# A helical minibinder against the lysine N-acyltransferase MbtK

The surface of MbtK covered by the binder comprised a largely nonpolar helical stretch, the strand before it and the loop after it. A 75-residue minibinder lay against this patch of the actinomycete enzyme with two helices. All structures and binding outcomes reported here were computed, and none came from an assay.

Target sequence: MEFRRTTRADFPLLARWLGTPHVARFWNHETTPEAIERDFGGSVDGTEPSDDFIVEDAGVPVGFIQRSRICDYADEHIELIALADAPQDALTIDYFIGEGAATGRGVGTRMIREFTDLCFADWPAASAIIVPVIAGNPASWKALAAAGYERIAEGHIPPDNPIDDGWHVVYRRDRS

Starting binder: NEEEEREELERQERELKEALTRLSNYIDRLSIELKELIENGASEEDIERTANFLSIVIPFFFKQAEKLIEVIKKL

The site ran from Arg69 in the strand, through Ile70 to Leu83, to the loop from Asp85 to Gln88. Residues in this range belong to the target, and all lower-numbered ones to the binder. In each round a script introduced one or more mutations into the running best, initially the starting binder.

## The charged edges of the site

Round 1 combined R29K and R49F. Arg29, in the first helix, had formed a salt bridge with Asp85, while Arg49, in the second, had rested on Cys71 near the like-charged Arg69. The predicted grip on the target loosened. No reliable binding geometry emerged, and neither mutation could be blamed individually.

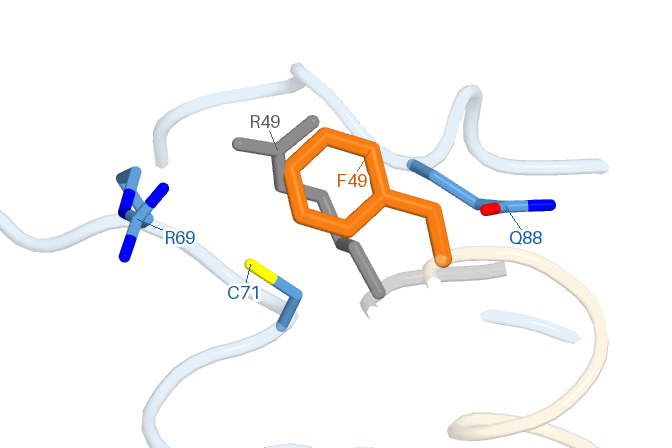
R49F beside Arg69, Cys71 and Gln88, with the old side chain gray, the new one orange and target residues blue. Here and below, any dashes link polar atoms that lie close in one sampled model; some don't hold up in repeat predictions, and the text doesn't count them.

Round 2 replaced Arg29, the partner of Asp85, through R29Y. The binder was then expected to hold the target more loosely than the running best. Its placement was uncertain, but tyrosine carries no positive charge, so loss of the salt bridge was a plausible cause.

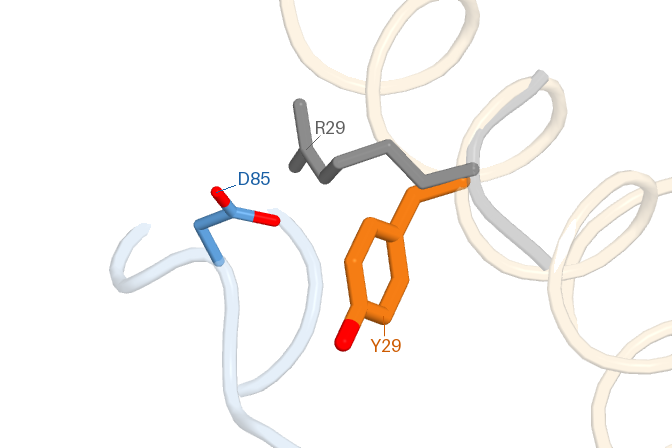
R29Y near Asp85, with the variant laid onto the earlier pose.

In round 3, R49Q neutralized the arginine lying beside Cys71 and Arg69. Taken on its own, it appeared to disfavor binding in the model. The complex was poorly defined, and relieving the apparent repulsion was evidently insufficient.

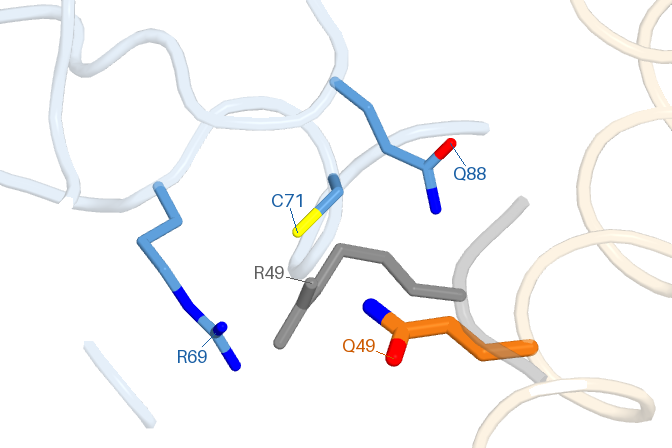
R49Q with Arg69, Cys71 and Gln88.

Round 4 evaluated Y26N, R49S and F53N. Besides Arg49, these removed Tyr26, which lay against Ile81, Asp85 and Ala86 and hydrogen-bonded to the Ala86 backbone, and Phe53, which contacted Cys71, Ala74, Ile81 and Gln88. Predicted binding was weaker, with no dependable pose. Shrinking three side chains together may have sacrificed too much contact surface.

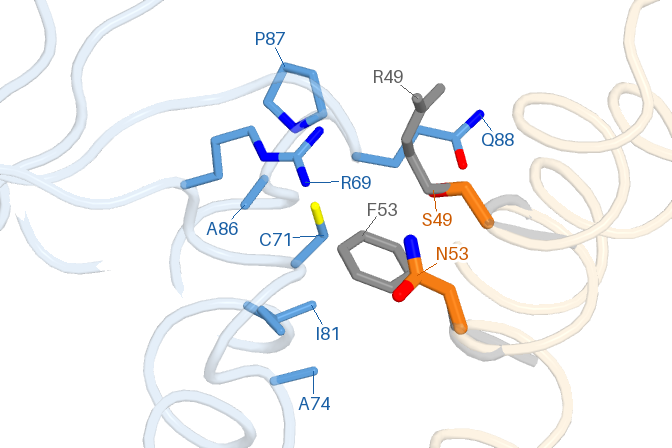
F53N and R49S, laid onto the earlier pose, among Arg69, Cys71, Ala74, Ile81 and Gln88.

## The face of the target helix

Round 5 introduced R22E, reversing the charge of an arginine that only grazed Ala82 and Leu83. The computed result was a regression, and the binder could not be placed reliably. Those faint contacts did not explain it, although a carboxylate might be unwelcome near the acidic Asp85.

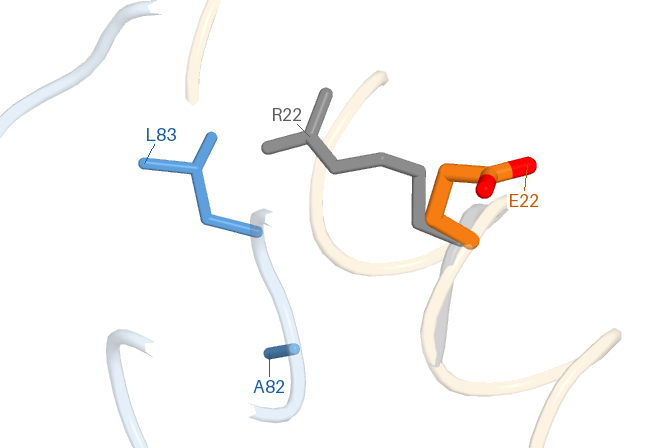
R22E near Ala82 and Leu83, superposed on the earlier pose.

In round 6, I56F enlarged the isoleucine resting against Ala74. Carrying it, the modelled complex appeared less stable than the running best. The new contacts were uncertain, though the rigid ring may have fitted poorly against the helix.

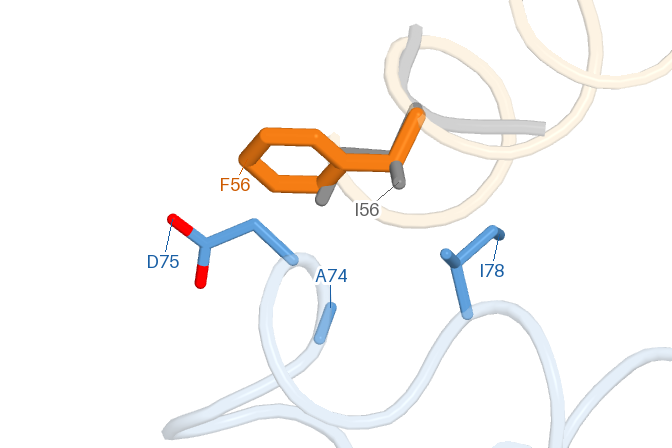
I56F opposite Ala74, Asp75 and Ile78.

Round 7 altered the binder by L23I, F53Y and V57K. Leu23 had met Ala82, Phe53 had spanned Cys71, Ala74, Ile81 and Gln88, and Val57 had met Ile78. The predicted grip loosened, and no convincing arrangement was found. A charged lysine facing the nonpolar Ile78 was one possible cause, but it was not tested alone.

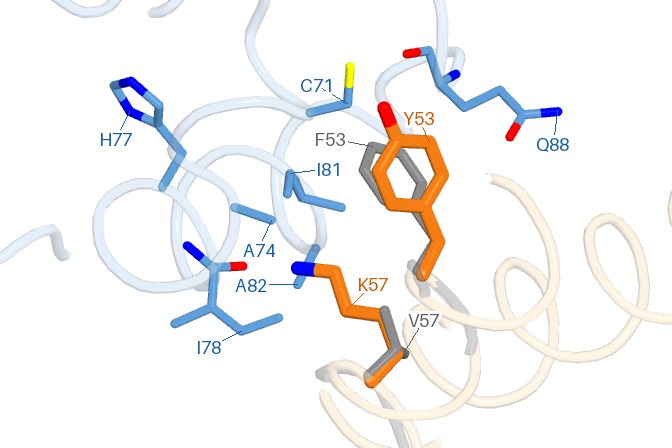
F53Y and V57K, laid onto the earlier pose, near Cys71, Ala74, Ile78 and Ile81.

## The end of the helix and the adjoining loop

Round 8 made Y26Q at the tyrosine that covered Ile81, Asp85 and Ala86 and bonded to the Ala86 backbone. The binder was predicted to grip more tightly, and it became the running best. Gln26 hydrogen-bonded to the backbones of both Ile81 and Ala86, and Phe60 gained contact with Ala82. A flexible amide, able to donate and accept hydrogen bonds, probably suited the exposed backbone where the helix ends.

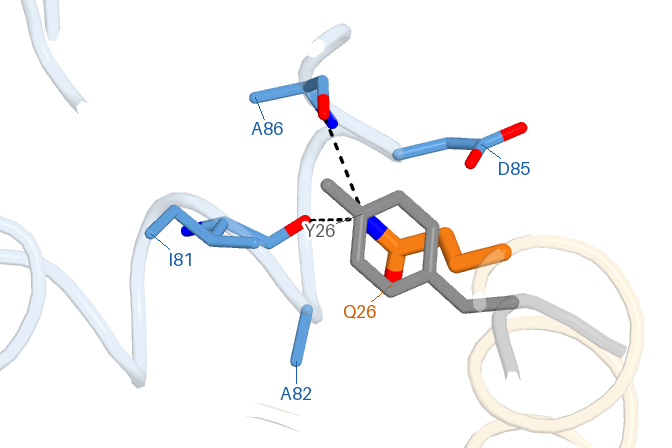
Y26Q with Ile81, Ala82, Asp85 and Ala86.

Round 9 paired R22W, at the arginine skirting Ala82 and Leu83, with E33T, at a glutamate hydrogen-bonded to Gln88. Together they appeared strongly to disfavor computed binding, leaving the pose unresolved. Tryptophan may have crowded the helix end, or threonine may have been too short to reach Gln88.

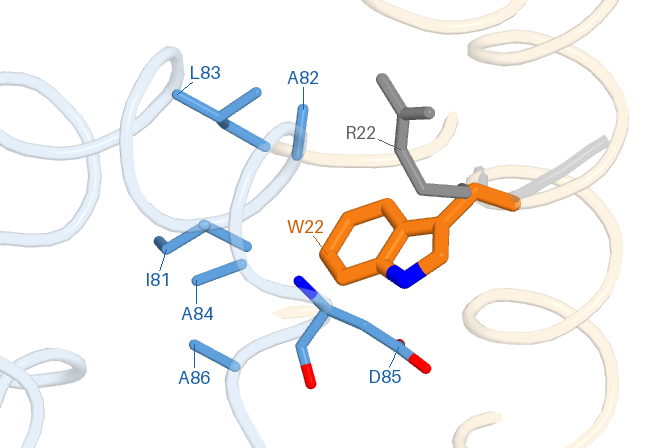
R22W beside the stretch from Ile81 to Ala86, superposed on the earlier pose.

Round 10 evaluated R22L, R49F and F53Q, changing the light contact with Ala82 and Leu83, the arginine over Cys71, and the ring between Cys71, Ala74, Ile81 and Gln88. Predicted binding was far weaker, and no trustworthy complex formed. Losing the ring could have opened a gap, although the other mutations may have contributed.

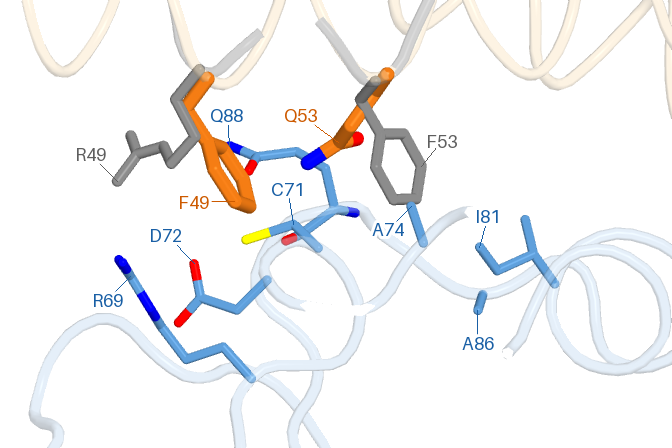
F53Q and R49F, laid onto the earlier pose, near Arg69, Cys71, Ala74, Ile81 and Gln88.

In round 11, L30T shortened a leucine that leaned on Gln88. The prediction was essentially unchanged, and the mutation was not retained. Thr30 only brushed Gln88, and Ile56 lost a contact with Ile78, suggesting that neither interaction contributed much.

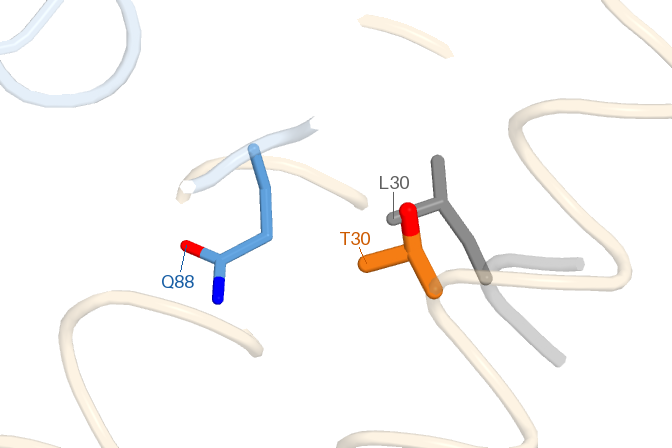
L30T next to Gln88.

Round 12 combined R22M, L23F and T50I. Arg22 had lain at the fringe of Ala82 and Leu83, Leu23 against Ala82, and Thr50 just within reach of Gln88. The modelled complex appeared much less stable and had no well-defined geometry. Crowding at Ala82 was conceivable, but the individual effects could not be separated.

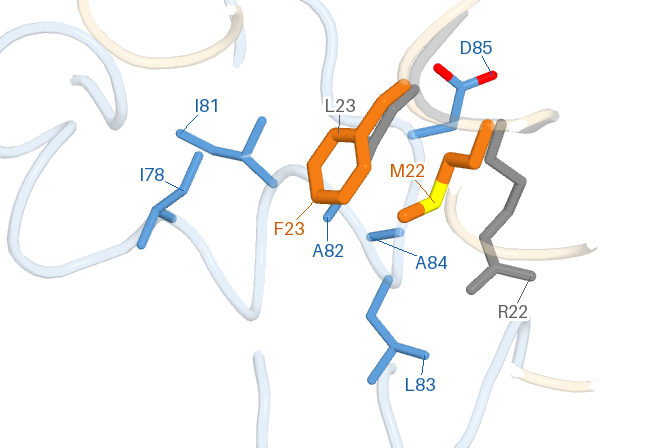
R22M and L23F near Ile78, Ala82 and Leu83, superposed on the earlier pose.

## Across the two binder helices

Round 13 altered the binder by F60Y, adding a hydroxyl to the ring lying on Ile78 and Ala82. The predicted grip tightened, and the mutation was carried forward. Tyr60 kept the same partners, so the contacts did not explain the gain. A polar tip may simply suit a partly exposed position.

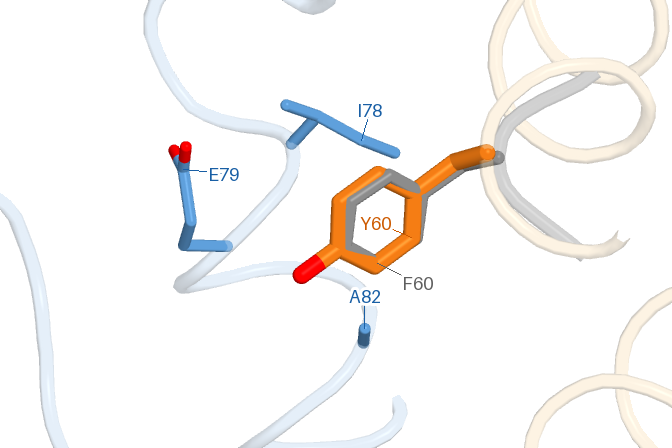
F60Y against Ile78, Glu79 and Ala82.

Round 14 returned to the salt bridge between Arg29 and Asp85 with R29Q. The binder was expected to hold more loosely than the running best. Gln29 made no persistent contact with the target, which supported the inference from round 2 that the charge pair mattered.

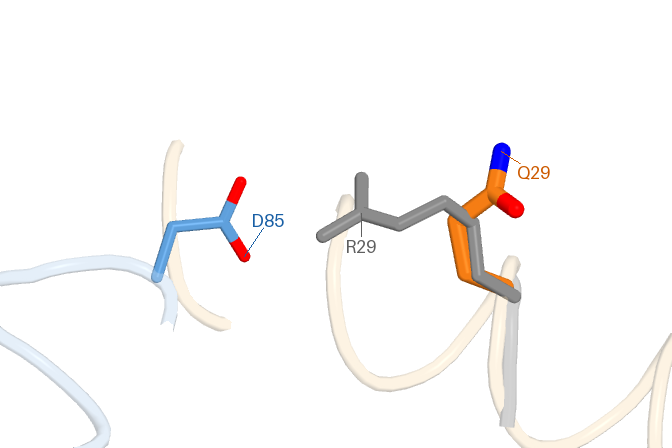
R29Q opposite Asp85.

Round 15 paired F53Y, at the ring contacting Cys71, Ala74, Ile81 and Gln88, with S55G, at a serine that did not engage the target. Together they appeared to favor predicted binding, and both were retained. Tyr53 preserved the old contacts, reached Pro87 and hydrogen-bonded to the Ala86 backbone, whereas Gly55 stayed clear of the target. The added bond was a plausible source of the gain, though tyrosine was never tested alone. Its presence in round 7 suggested that accompanying mutations could outweigh it.

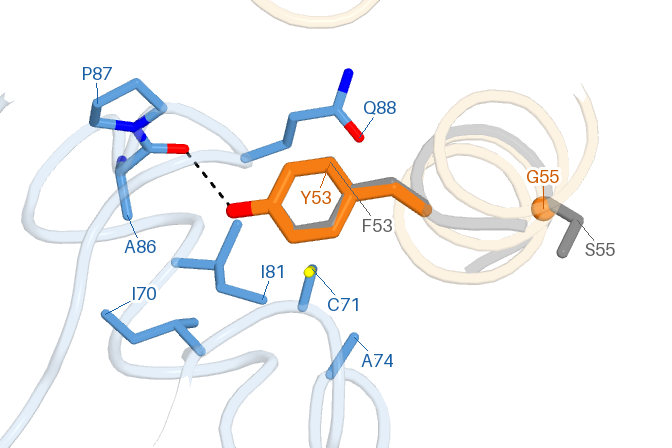
F53Y and S55G, with Cys71, Ala74, Ile81, Ala86, Pro87 and Gln88.

Round 16 evaluated E33K, S43P and R49E. Glu33 had hydrogen-bonded to Gln88, Ser43 had sat in a binder loop without lasting target contact, and Arg49 had faced Arg69 while resting on Cys71. Predicted binding was stronger, and all three entered the running best. Lys33 still bonded to Gln88, and Pro43 remained out of contact. Glu49 formed a salt bridge with Arg69, kept Cys71 and hydrogen-bonded to Gln88. Turning repulsion into attraction could explain why this variant succeeded where those with neutral residues at 49 had not, although the mutation was not isolated.

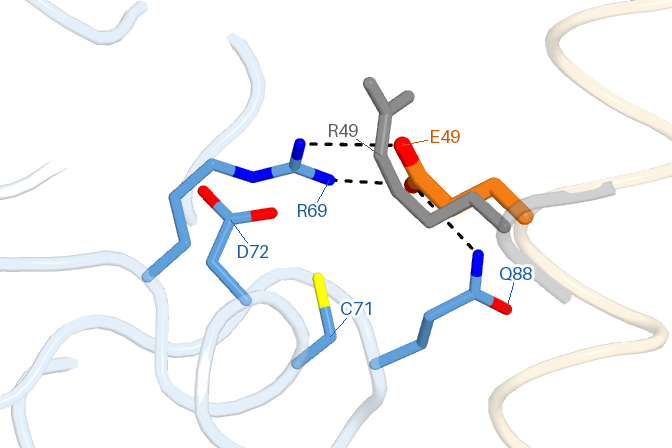
R49E with Arg69, Cys71, Asp72 and Gln88.

Round 17 introduced Q12E at a glutamine of the first helix that lay away from the target. The computed outcome was about the same, and the running best stood. Glu12 likewise found no partner, consistent with a position outside the interface.

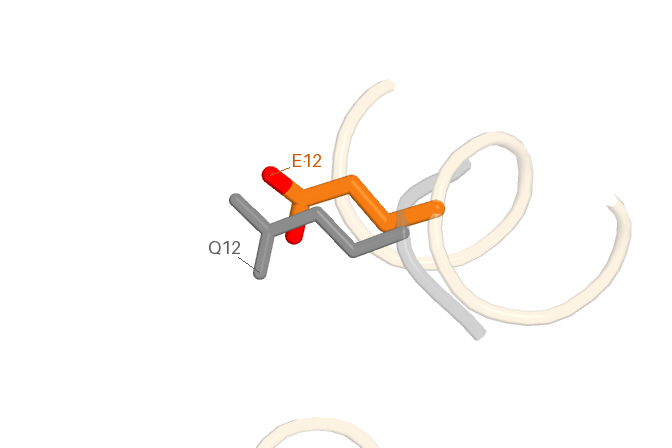
Q12E, with no target residue close enough to be drawn.

## The assembled interface

The best design overall came from round 16 and carried Y26Q, E33K, S43P, R49E, F53Y, S55G and F60Y. It was predicted to bind far better than the starting binder, through a confidently modelled interface.

Final binder: NEEEEREELERQERELKEALTRLSNQIDRLSIKLKELIENGAPEEDIEETANYLGIVIPYFFKQAEKLIEVIKKL

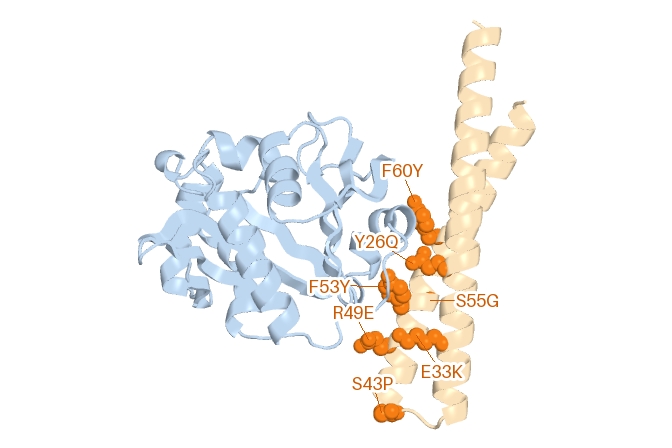
The final complex, with the target pale blue, the binder pale orange and side chains differing from the start as orange spheres.

The predictions favored nonpolar contact along the target helix, supplied by Leu23 at Ala82, Ile56 at Ala74, Asp75 and Ile78, and Tyr60 at Ile78, Glu79 and Ala82. They also favored side chains that hydrogen-bond to the Ala86 backbone, namely glutamine at 26 and tyrosine at 53, whose ring covered Cys71, Ala74 and Ile81. At the edges, the preferred design set Arg29 against Asp85 and Glu49 against Arg69, with Lys33, Glu49 and Thr50 offering hydrogen bonds to Gln88.

The computed results argued against neutral residues at 29, glutamine at 49, phenylalanine at 56 and glutamate at 22. More tentatively, since these came only in combinations, they discouraged other replacements of Arg22 or Leu23, removal of the ring at 53, and a charge at 57 facing Ile78.